# Mutating a nanobody against a DUF2384 domain-containing protein

A phenylalanine sits in a loop of this target, a DUF2384 domain-containing protein from Burkholderiales, with an aspartate on one side and a glutamine on the other. That loop and a charged helical stretch form the site. All structures and binding effects here are computed, and nothing has been measured.

Target: MPNISFSPEILNDFDGLIDYLRDPMQGMLALSPKRFADVLGINLQTLAVQAHVHRNTVSRSPRSESVQRFLREALRILRAAFDHCGDIQQTIFWYRNAPLADFQYRTAEQLLVDGYSQDVVDYIERIELNRADMCLY

Starting nanobody: QVQLQESGGGLVQPGGSLRLSCAASGTAVSSIALGWYRQAPGKERELVASIFRSGLKSYAESVEGRFTISRDNVKNTLYLQMNSLKPEDTAMYYCRDRYGESWGQGTQVTVSS

In silico complex, binder last:
């Protein structure tokens, strides 16, 4: 039953994504790194590298502050981008793949990993003042 | 409301150095993304260097290794240190909010023997 929930309706809006990531049946305050990795199409080893934690931390301590902080920062970027894109799959594709000229062609994913999530959020939120369709990448 | 004033330009020989200043008022330099731009006669303005709110810096390929952007939060001032200057660096230099719309008067840098 757990892996059949990839239907478009579940991933059609950001609140639905957040509900899926928090797994309301098991804990409403913690985000699931496993579900996050599944949604982004990455494995837990990659997520651990991105979050700068040992692989065991993701699997054995998913509620740790370091893992949860990483997930929250990623969702801040994804939420800001979703407000432009209107589509979860386009937002994720942009987040992982769009090279940002303003940041020497690094992706939003890479900038988050390098500790620059606020700079990415600032960029996204100010883009409306400059009128660009970023998600038509 | 945000006011940015460029200074520090001048005439310098090739290989020389200059430091440009950008005095800010109406906001803290640490709270916005700032950039240095330049415009040579007959050319489009181009971004030369950026400093983002986090302190992340980036540079145009043509100036990488020679120019350094920085800010002083006490003086509320943005700087561009320009070393190993070349004649092709001759331009009017501007500082601006990276996402803003307005331009100052700029400061002229001329690299000539």
């Amino acid at each position: 039953m757990p892996n059949i929930s990839f239907s478009p309706e579940i991933l059609n809006d950001f609140d639905g994504l957040i509900d899926y990531l928090r797994d309301p049946m098991q804990g409403m305050l913690a985000l699931s790194p496993k579900r996050f990795a599944d949604v982004l199409g990455i494995n837990l080893q990659t997520l651990a590298v991105q979050a700068h934690v040992h692989r065991n931390t993701v699997s054995r301590s998913p509620r740790s502050e370091s893992v949860q902080r990483f997930l929250r920062e990623a969702l801040r970027i994804l939420r800001a981008a979703f407000d432009h894109c209107g589509d979860i799959q386009q937002t994720i594709f942009w987040y992982r793949n769009a090279p940002l000229a303003d940041f020497q062609y690094r992706t939003a994913e890479q900038l988050l990993v390098d500790g620059y999530s606020q700079d990415v959020v600032d960029y996204i939120e100010r883009i409306e003042l400059n009128r660009a369709d970023m998600c038509l990448y | 409301q945000v006011q940015l004033q460029e200074s520090g330009g001048g005439l310098v020989q090739p290989g020389g150095s200059l430091r440009l200043s950008c005095a800010a008022s109406g906001t803290a330099v640490s709270s916005i993304a700032l950039g240095w731009y330049r415009q040579a006669p007959g050319k489009e303005r181009e971004l030369v260097a950026s400093i983002f709110r986090s302190g992340l810096k980036s540079y145009a390929e043509s100036v990488e290794g020679r120019f350094t952007i920085s800010r002083d939060n006490v003086k509320n001032t943005l700087y561009l240190q320009m070393n190993s200057l070349k004649p092709e660096d001759t331009a009017m230099y501007y500082c601006r909010d990276r996402y803003g719309e307005s331009w100052g008067q700029g400061t002229q840098v001329t690299v000539s023997s």

Numbering is sequential along each chain, without an antibody scheme. The nanobody approaches through CDR2 (contact positions 52 to 58) and CDR3 (97 to 99). Every mutation is in the nanobody, and each round is compared with the template, the best design so far.

## Round 1: Arg98Asn, Tyr99Trp, Glu101His

This variant is far less likely to bind, by the model. In the template, Arg98 forms a salt bridge with target Asp102, Tyr99 lies against target Tyr123 and Arg126, and Glu101 has no steady partner. The variant cannot be placed reliably, so blame cannot be assigned.

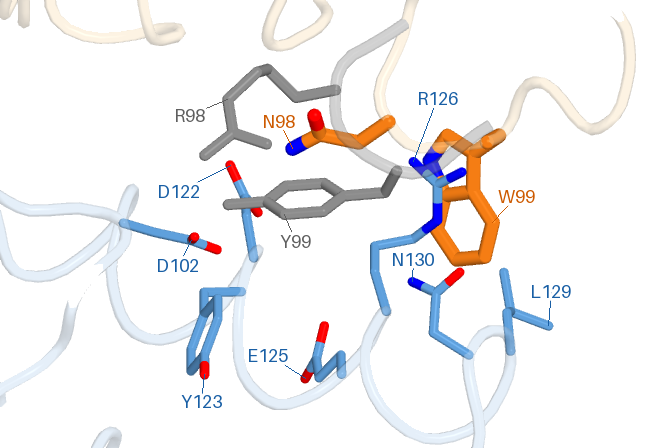
Tyr99Trp and Arg98Asn laid onto the earlier pose near target Asp102, Tyr123 and Arg126, with old side chains gray, new ones orange and target residues blue. Here and below, any dashes link polar atoms that lie close in one sampled model; the text counts only contacts that most of the models share.

## Round 2: Tyr99Leu

The mutation is predicted to be strongly deleterious, and no dependable pose emerges. Leucine is hydrophobic but lacks the flat ring and hydroxyl of tyrosine, which probably suit target Tyr123 and Arg126 better.

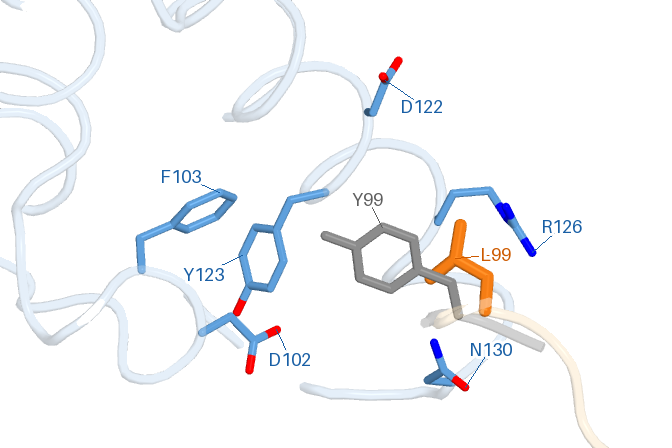
Tyr99Leu laid onto the earlier pose near target Tyr123 and Arg126.

## Round 3: Arg53Lys, Tyr99Val

The pair ranks far worse, with an uncertain pose. Arg53 normally rests on target Gln118 and forms a salt bridge with target Asp122. Lysine keeps the charge, but losing the ring at 99 could explain the result by itself.

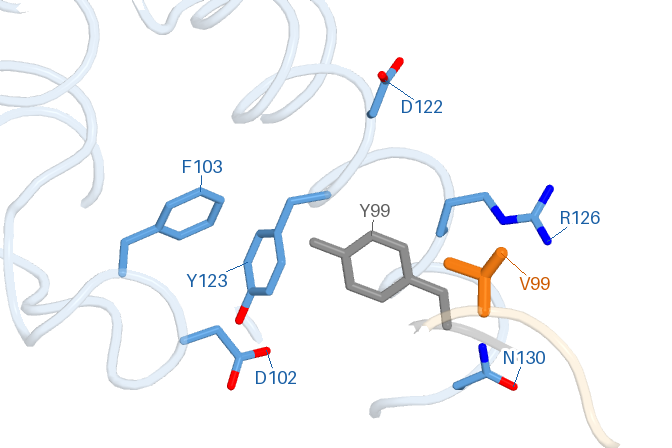
Tyr99Val near target Tyr123 and Arg126.

## Round 4: Asp97Glu, Arg98Tyr

This is a better predicted binder and becomes the template. The longer Glu97 keeps the salt bridge to target Arg126, Tyr98 trades the salt bridge to target Asp102 for a hydrogen bond, and Arg53 gains a hydrogen bond to target Gln118. Asp102 apparently accepts a neutral donor, though the two mutations share the credit.

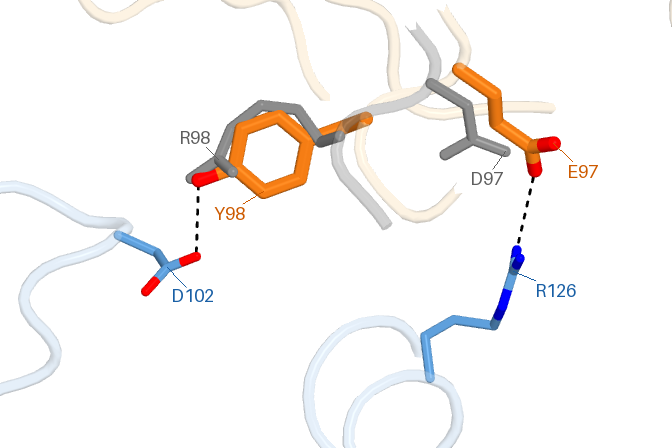
Arg98Tyr and Asp97Glu with target Asp102 and Arg126.

## Round 5: Leu56Met, Glu97Arg

By the model, binding becomes much less likely, and the geometry is unresolved. Leu56 had been touching target Phe103 and Tyr116. Arginine at 97 would face target Arg126 with a like charge, so repulsion is plausible, but methionine may also contribute.

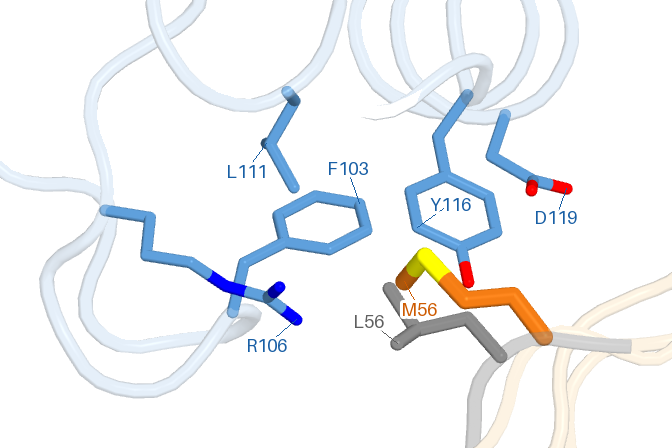
Leu56Met near target Phe103, Leu111 and Tyr116.

## Round 6: Leu56Val

Valine gives a much poorer predicted binder with no trustworthy pose. It is one carbon shorter than leucine and branches next to the backbone, so it may fail to reach target Phe103 and Tyr116.

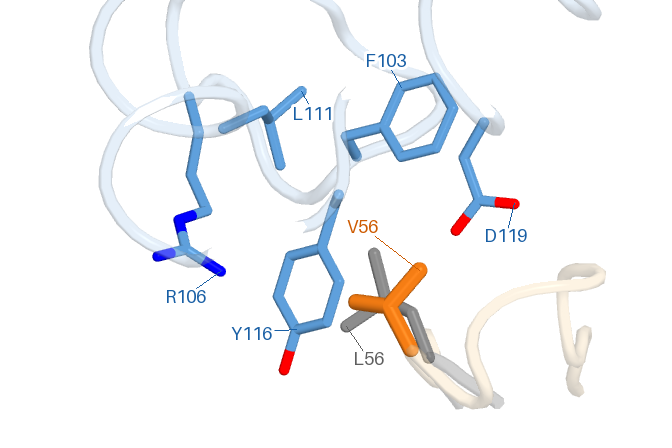
Leu56Val near target Phe103 and Tyr116.

## Round 7: Phe52His, Ser54Tyr, Tyr98Phe

The combination ranks far worse and cannot be positioned with confidence. It makes the ring against target Phe103 more polar, swaps a small hydrogen-bond partner of target Asp119 for a bulky one, and removes the hydroxyl facing target Asp102. Any of these could be costly.

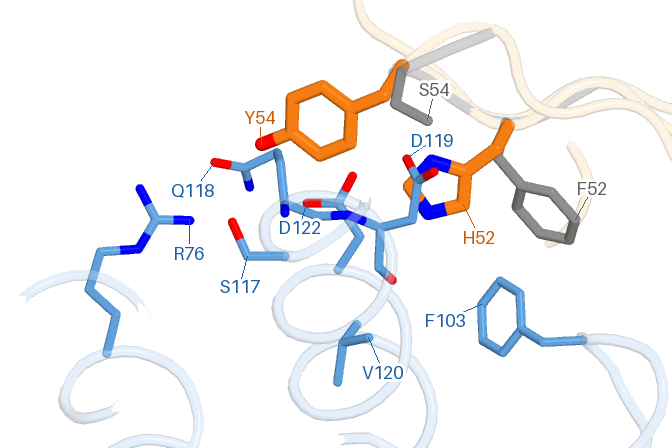
Ser54Tyr and Phe52His laid onto the earlier pose near target Phe103 and Asp119.

## Round 8: Leu56Tyr

Tyrosine is predicted to be beneficial and enters the template. It keeps leucine's contacts with target Phe103 and Tyr116, extends to target Arg106 and Leu111, and hydrogen-bonds to target Gln104 and the Phe103 backbone. That wider reach seems to outweigh the loss of Arg53's hydrogen bond to target Gln118.

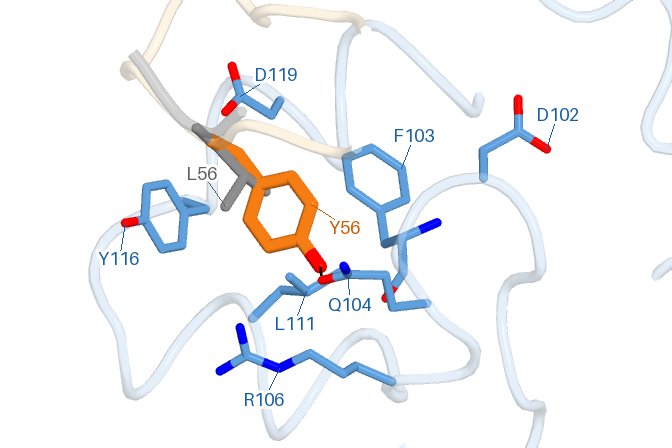
Leu56Tyr among target Phe103, Gln104, Arg106, Leu111 and Tyr116.

## Round 9: Ser54Thr, Ser58Ile, Glu97Asp

The net effect is predicted to be neutral, so the template stays. Thr54 keeps serine's hydrogen bonds to target Asp119 and adds close contact with it. Ile58 settles against target Phe103 and Gln104, where serine only grazed the loop. Glu97 has no steady partner in this template, and Asp97 merely brushes target Arg126.

Elsewhere, Tyr56 exchanges its hydrogen bond to the target's Phe103 backbone for one to Arg106, Arg53 regains its bond to target Gln118, and Tyr99 meets target Tyr123 again. The contacts do not explain why these gains bring no benefit.

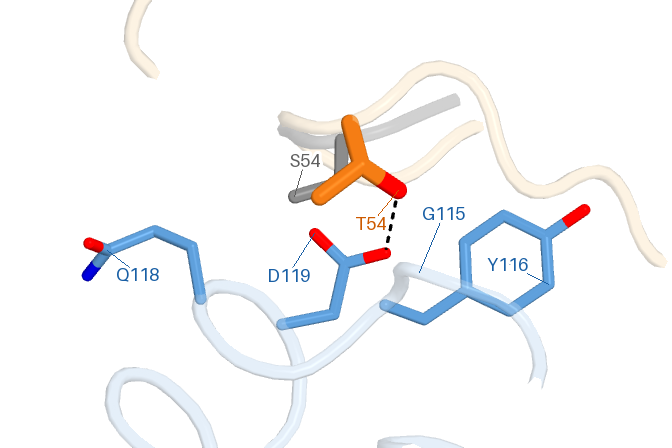
Ser54Thr beside target Tyr116 and Asp119.

## Round 10: Ser54Thr, Tyr56Leu, Ser58Ile

This set ranks better and is carried forward. Thr54 and Ile58 make the same contacts as in round 9, Leu56 draws back to target Phe103 and Tyr116, and Tyr99 recovers contact with target Tyr123.

The design is the round 4 template plus Thr54 and Ile58, so that pair appears helpful. Round 9 differs at both 56 and 97, so it cannot show whether leucine itself beats tyrosine here.

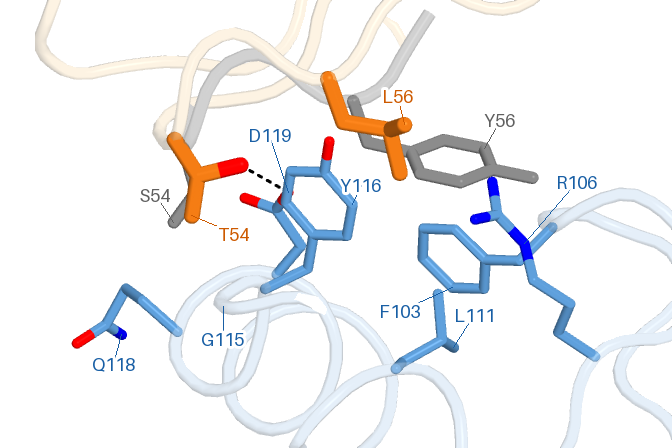
Tyr56Leu and Ser54Thr near target Phe103, Tyr116 and Asp119.

## Round 11: Phe52Thr

The variant is far less likely to bind, by the model. Thr52 gains a hydrogen bond to target Asp119 but loses target Phe103, and Thr54 loses contact with target Tyr116. A new polar bond seems poor compensation for ring-to-ring contact.

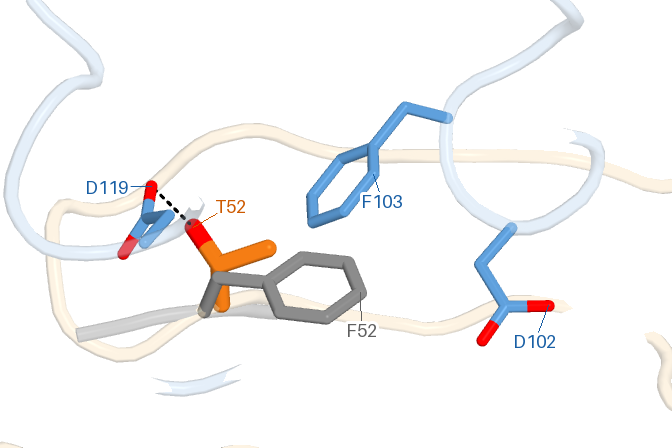
Phe52Thr near target Phe103 and Asp119.

## Round 12: Thr54Ser, Ile58Asn, Tyr98Arg

Together these are predicted to be strongly deleterious. Ser54 keeps the hydrogen bonds to target Asp119 but fits against it less closely. Asn58 leaves target Phe103 and bonds to the target's Asp102 backbone, while Arg98 replaces tyrosine's hydrogen bond and close contact with Asp102 by a salt bridge. Each gives up some packing, which may be the common cost.

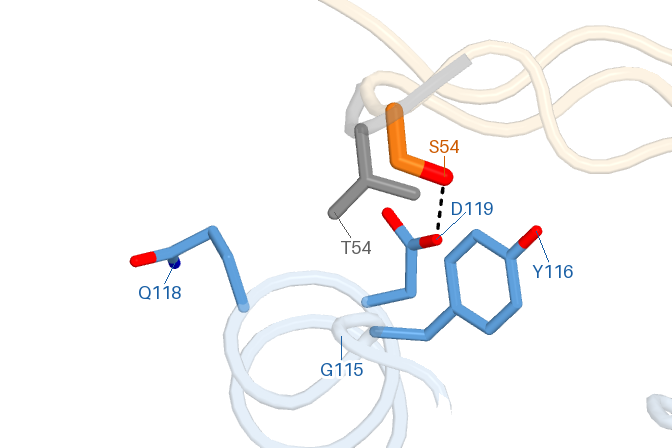
Thr54Ser beside target Tyr116 and Asp119.

## Round 13: Arg53Gln

Glutamine ranks far worse. Arginine's salt bridge to target Asp122, backbone hydrogen bond to target Asp119 and contact with target Gln118 all disappear. The pose shifts, and Tyr98 loses its hydrogen bond to target Asp102, suggesting that Arg53 helps anchor the whole nanobody.

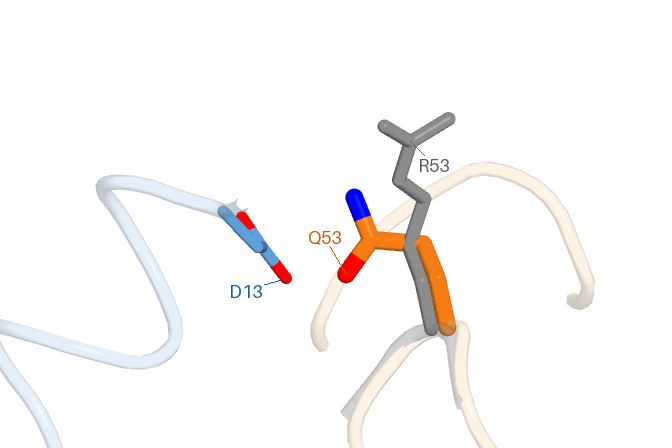
Arg53Gln, with the old binder laid onto the new pose and target Asp13 drawn.

## Round 14: Thr54Ser, Tyr98Arg

The double reversion is a much poorer predicted binder. Contacts at 54 and 98 change as in round 12, but Ile58 stays, so asparagine is not needed for a large drop. Snug contact with target Asp119, Asp102 or both probably matters more than the restored salt bridge.

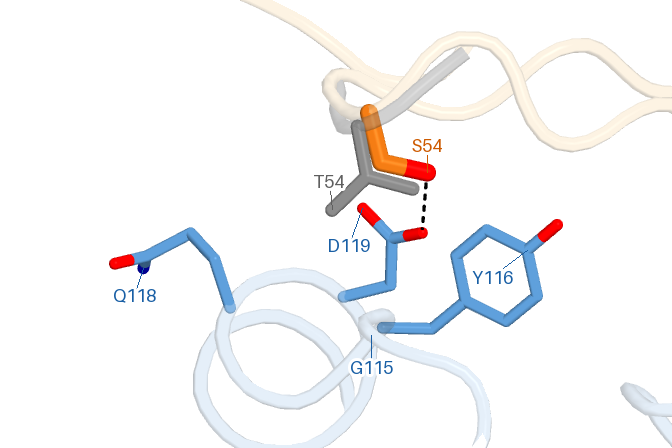
Thr54Ser near target Tyr116, Gln118 and Asp119.

## Round 15: Phe52Asp, Thr54Leu

The model finds binding far less likely and offers no reliable pose. Asp52 removes the ring against target Phe103 and brings negative charge near target Asp119, while Leu54 lacks a hydroxyl to bond with that aspartate. Either could be responsible.

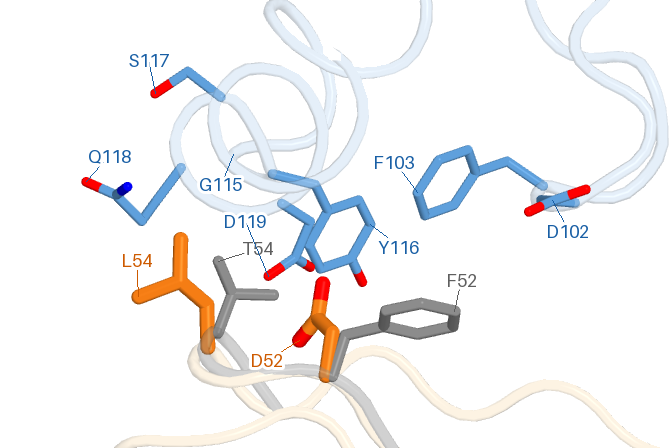
Thr54Leu and Phe52Asp laid onto the earlier pose near target Phe103 and Asp119.

## Round 16: Leu56Tyr, Ile58Asp, Tyr98Asp

This trio ranks far worse, and its placement is uncertain. Tyr56 was tolerated alongside Ile58 in round 9, so suspicion falls on the aspartates. One replaces a hydrophobic contact with target Phe103, and both would lie near the negatively charged target Asp102.

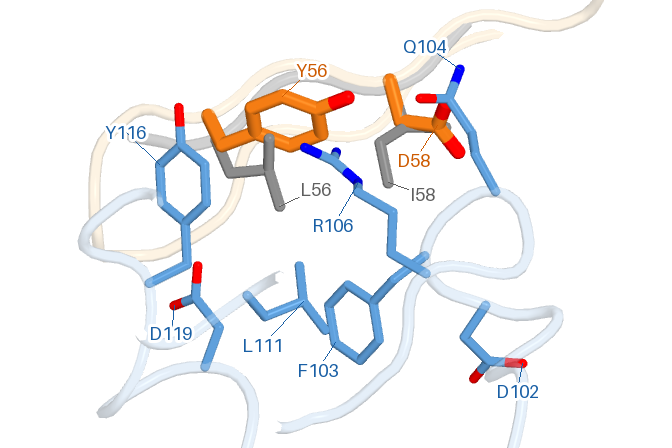
Leu56Tyr and Ile58Asp laid onto the earlier pose near target Asp102, Phe103 and Gln104.

## Round 17: Arg53His

Histidine is predicted to be deleterious, though less so than glutamine. It keeps the contact with target Gln118 and the backbone bond to target Asp119, but offers target Asp122 a hydrogen bond in place of a salt bridge. Being mostly uncharged, it probably fills only part of arginine's role.

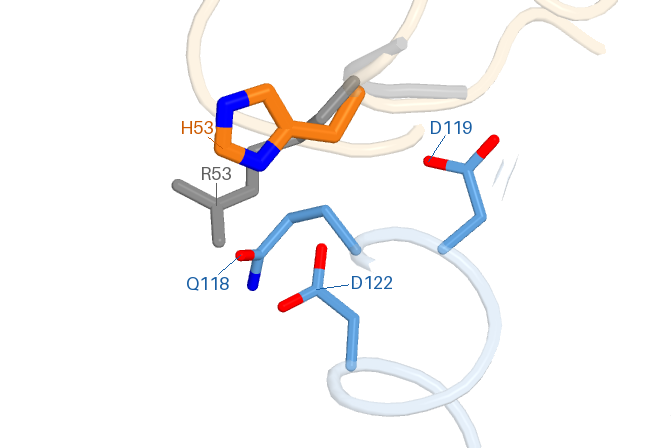
Arg53His with target Gln118, Asp119 and Asp122.

## Round 18: Thr54Glu, Tyr99Ile

The result is a far poorer predicted binder without a credible pose. Glu54 would put an acid beside target Asp119, and Ile99 removes the ring against target Tyr123 and Arg126. Both are plausible causes.

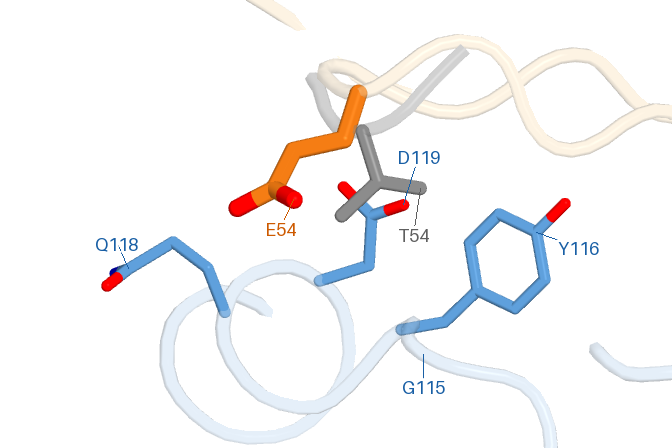
Thr54Glu near target Tyr116 and Asp119.

## What this target wants from a binder

The round 10 design is the best overall. It carries Ser54Thr, Ser58Ile, Asp97Glu and Arg98Tyr, ranks far better than the start, and has a confidently predicted interface.

Final nanobody: QVQLQESGGGLVQPGGSLRLSCAASGTAVSSIALGWYRQAPGKERELVASIFRTGLKIYAESVEGRFTISRDNVKNTLYLQMNSLKPEDTAMYYCREYYGESWGQGTQVTVSS

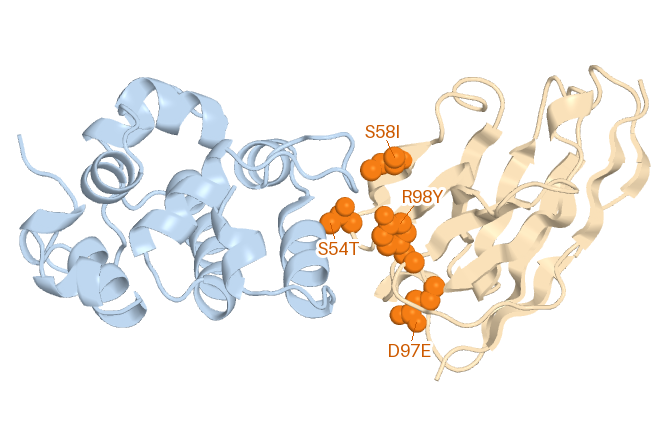
The final complex, with the target pale blue, the nanobody pale orange and side chains that differ from the start as orange spheres.

In CDR2, the predictions favor hydrophobic cover for target Phe103, supplied by Phe52, Leu56 and Ile58. Position 56 also takes tyrosine, at least in some backgrounds. On the helix, they favor arginine at 53 for target Asp122 and a small hydroxyl side chain at 54 for target Asp119. In CDR3, they favor an acid at 97 for target Arg126, tyrosine at 98 against target Asp102, and tyrosine at 99 against target Tyr123 and Arg126. The support for Thr54, Ile58, Glu97 and Tyr98 comes only from combined mutations.

The predictions argue most directly against losing the ring at 52 or 99, replacing Arg53 with a neutral residue, or shortening 56 to valine. With less certainty, they also disfavor bulky residues at 54, acids near target Asp102 or Asp119, and positive charge facing target Arg126.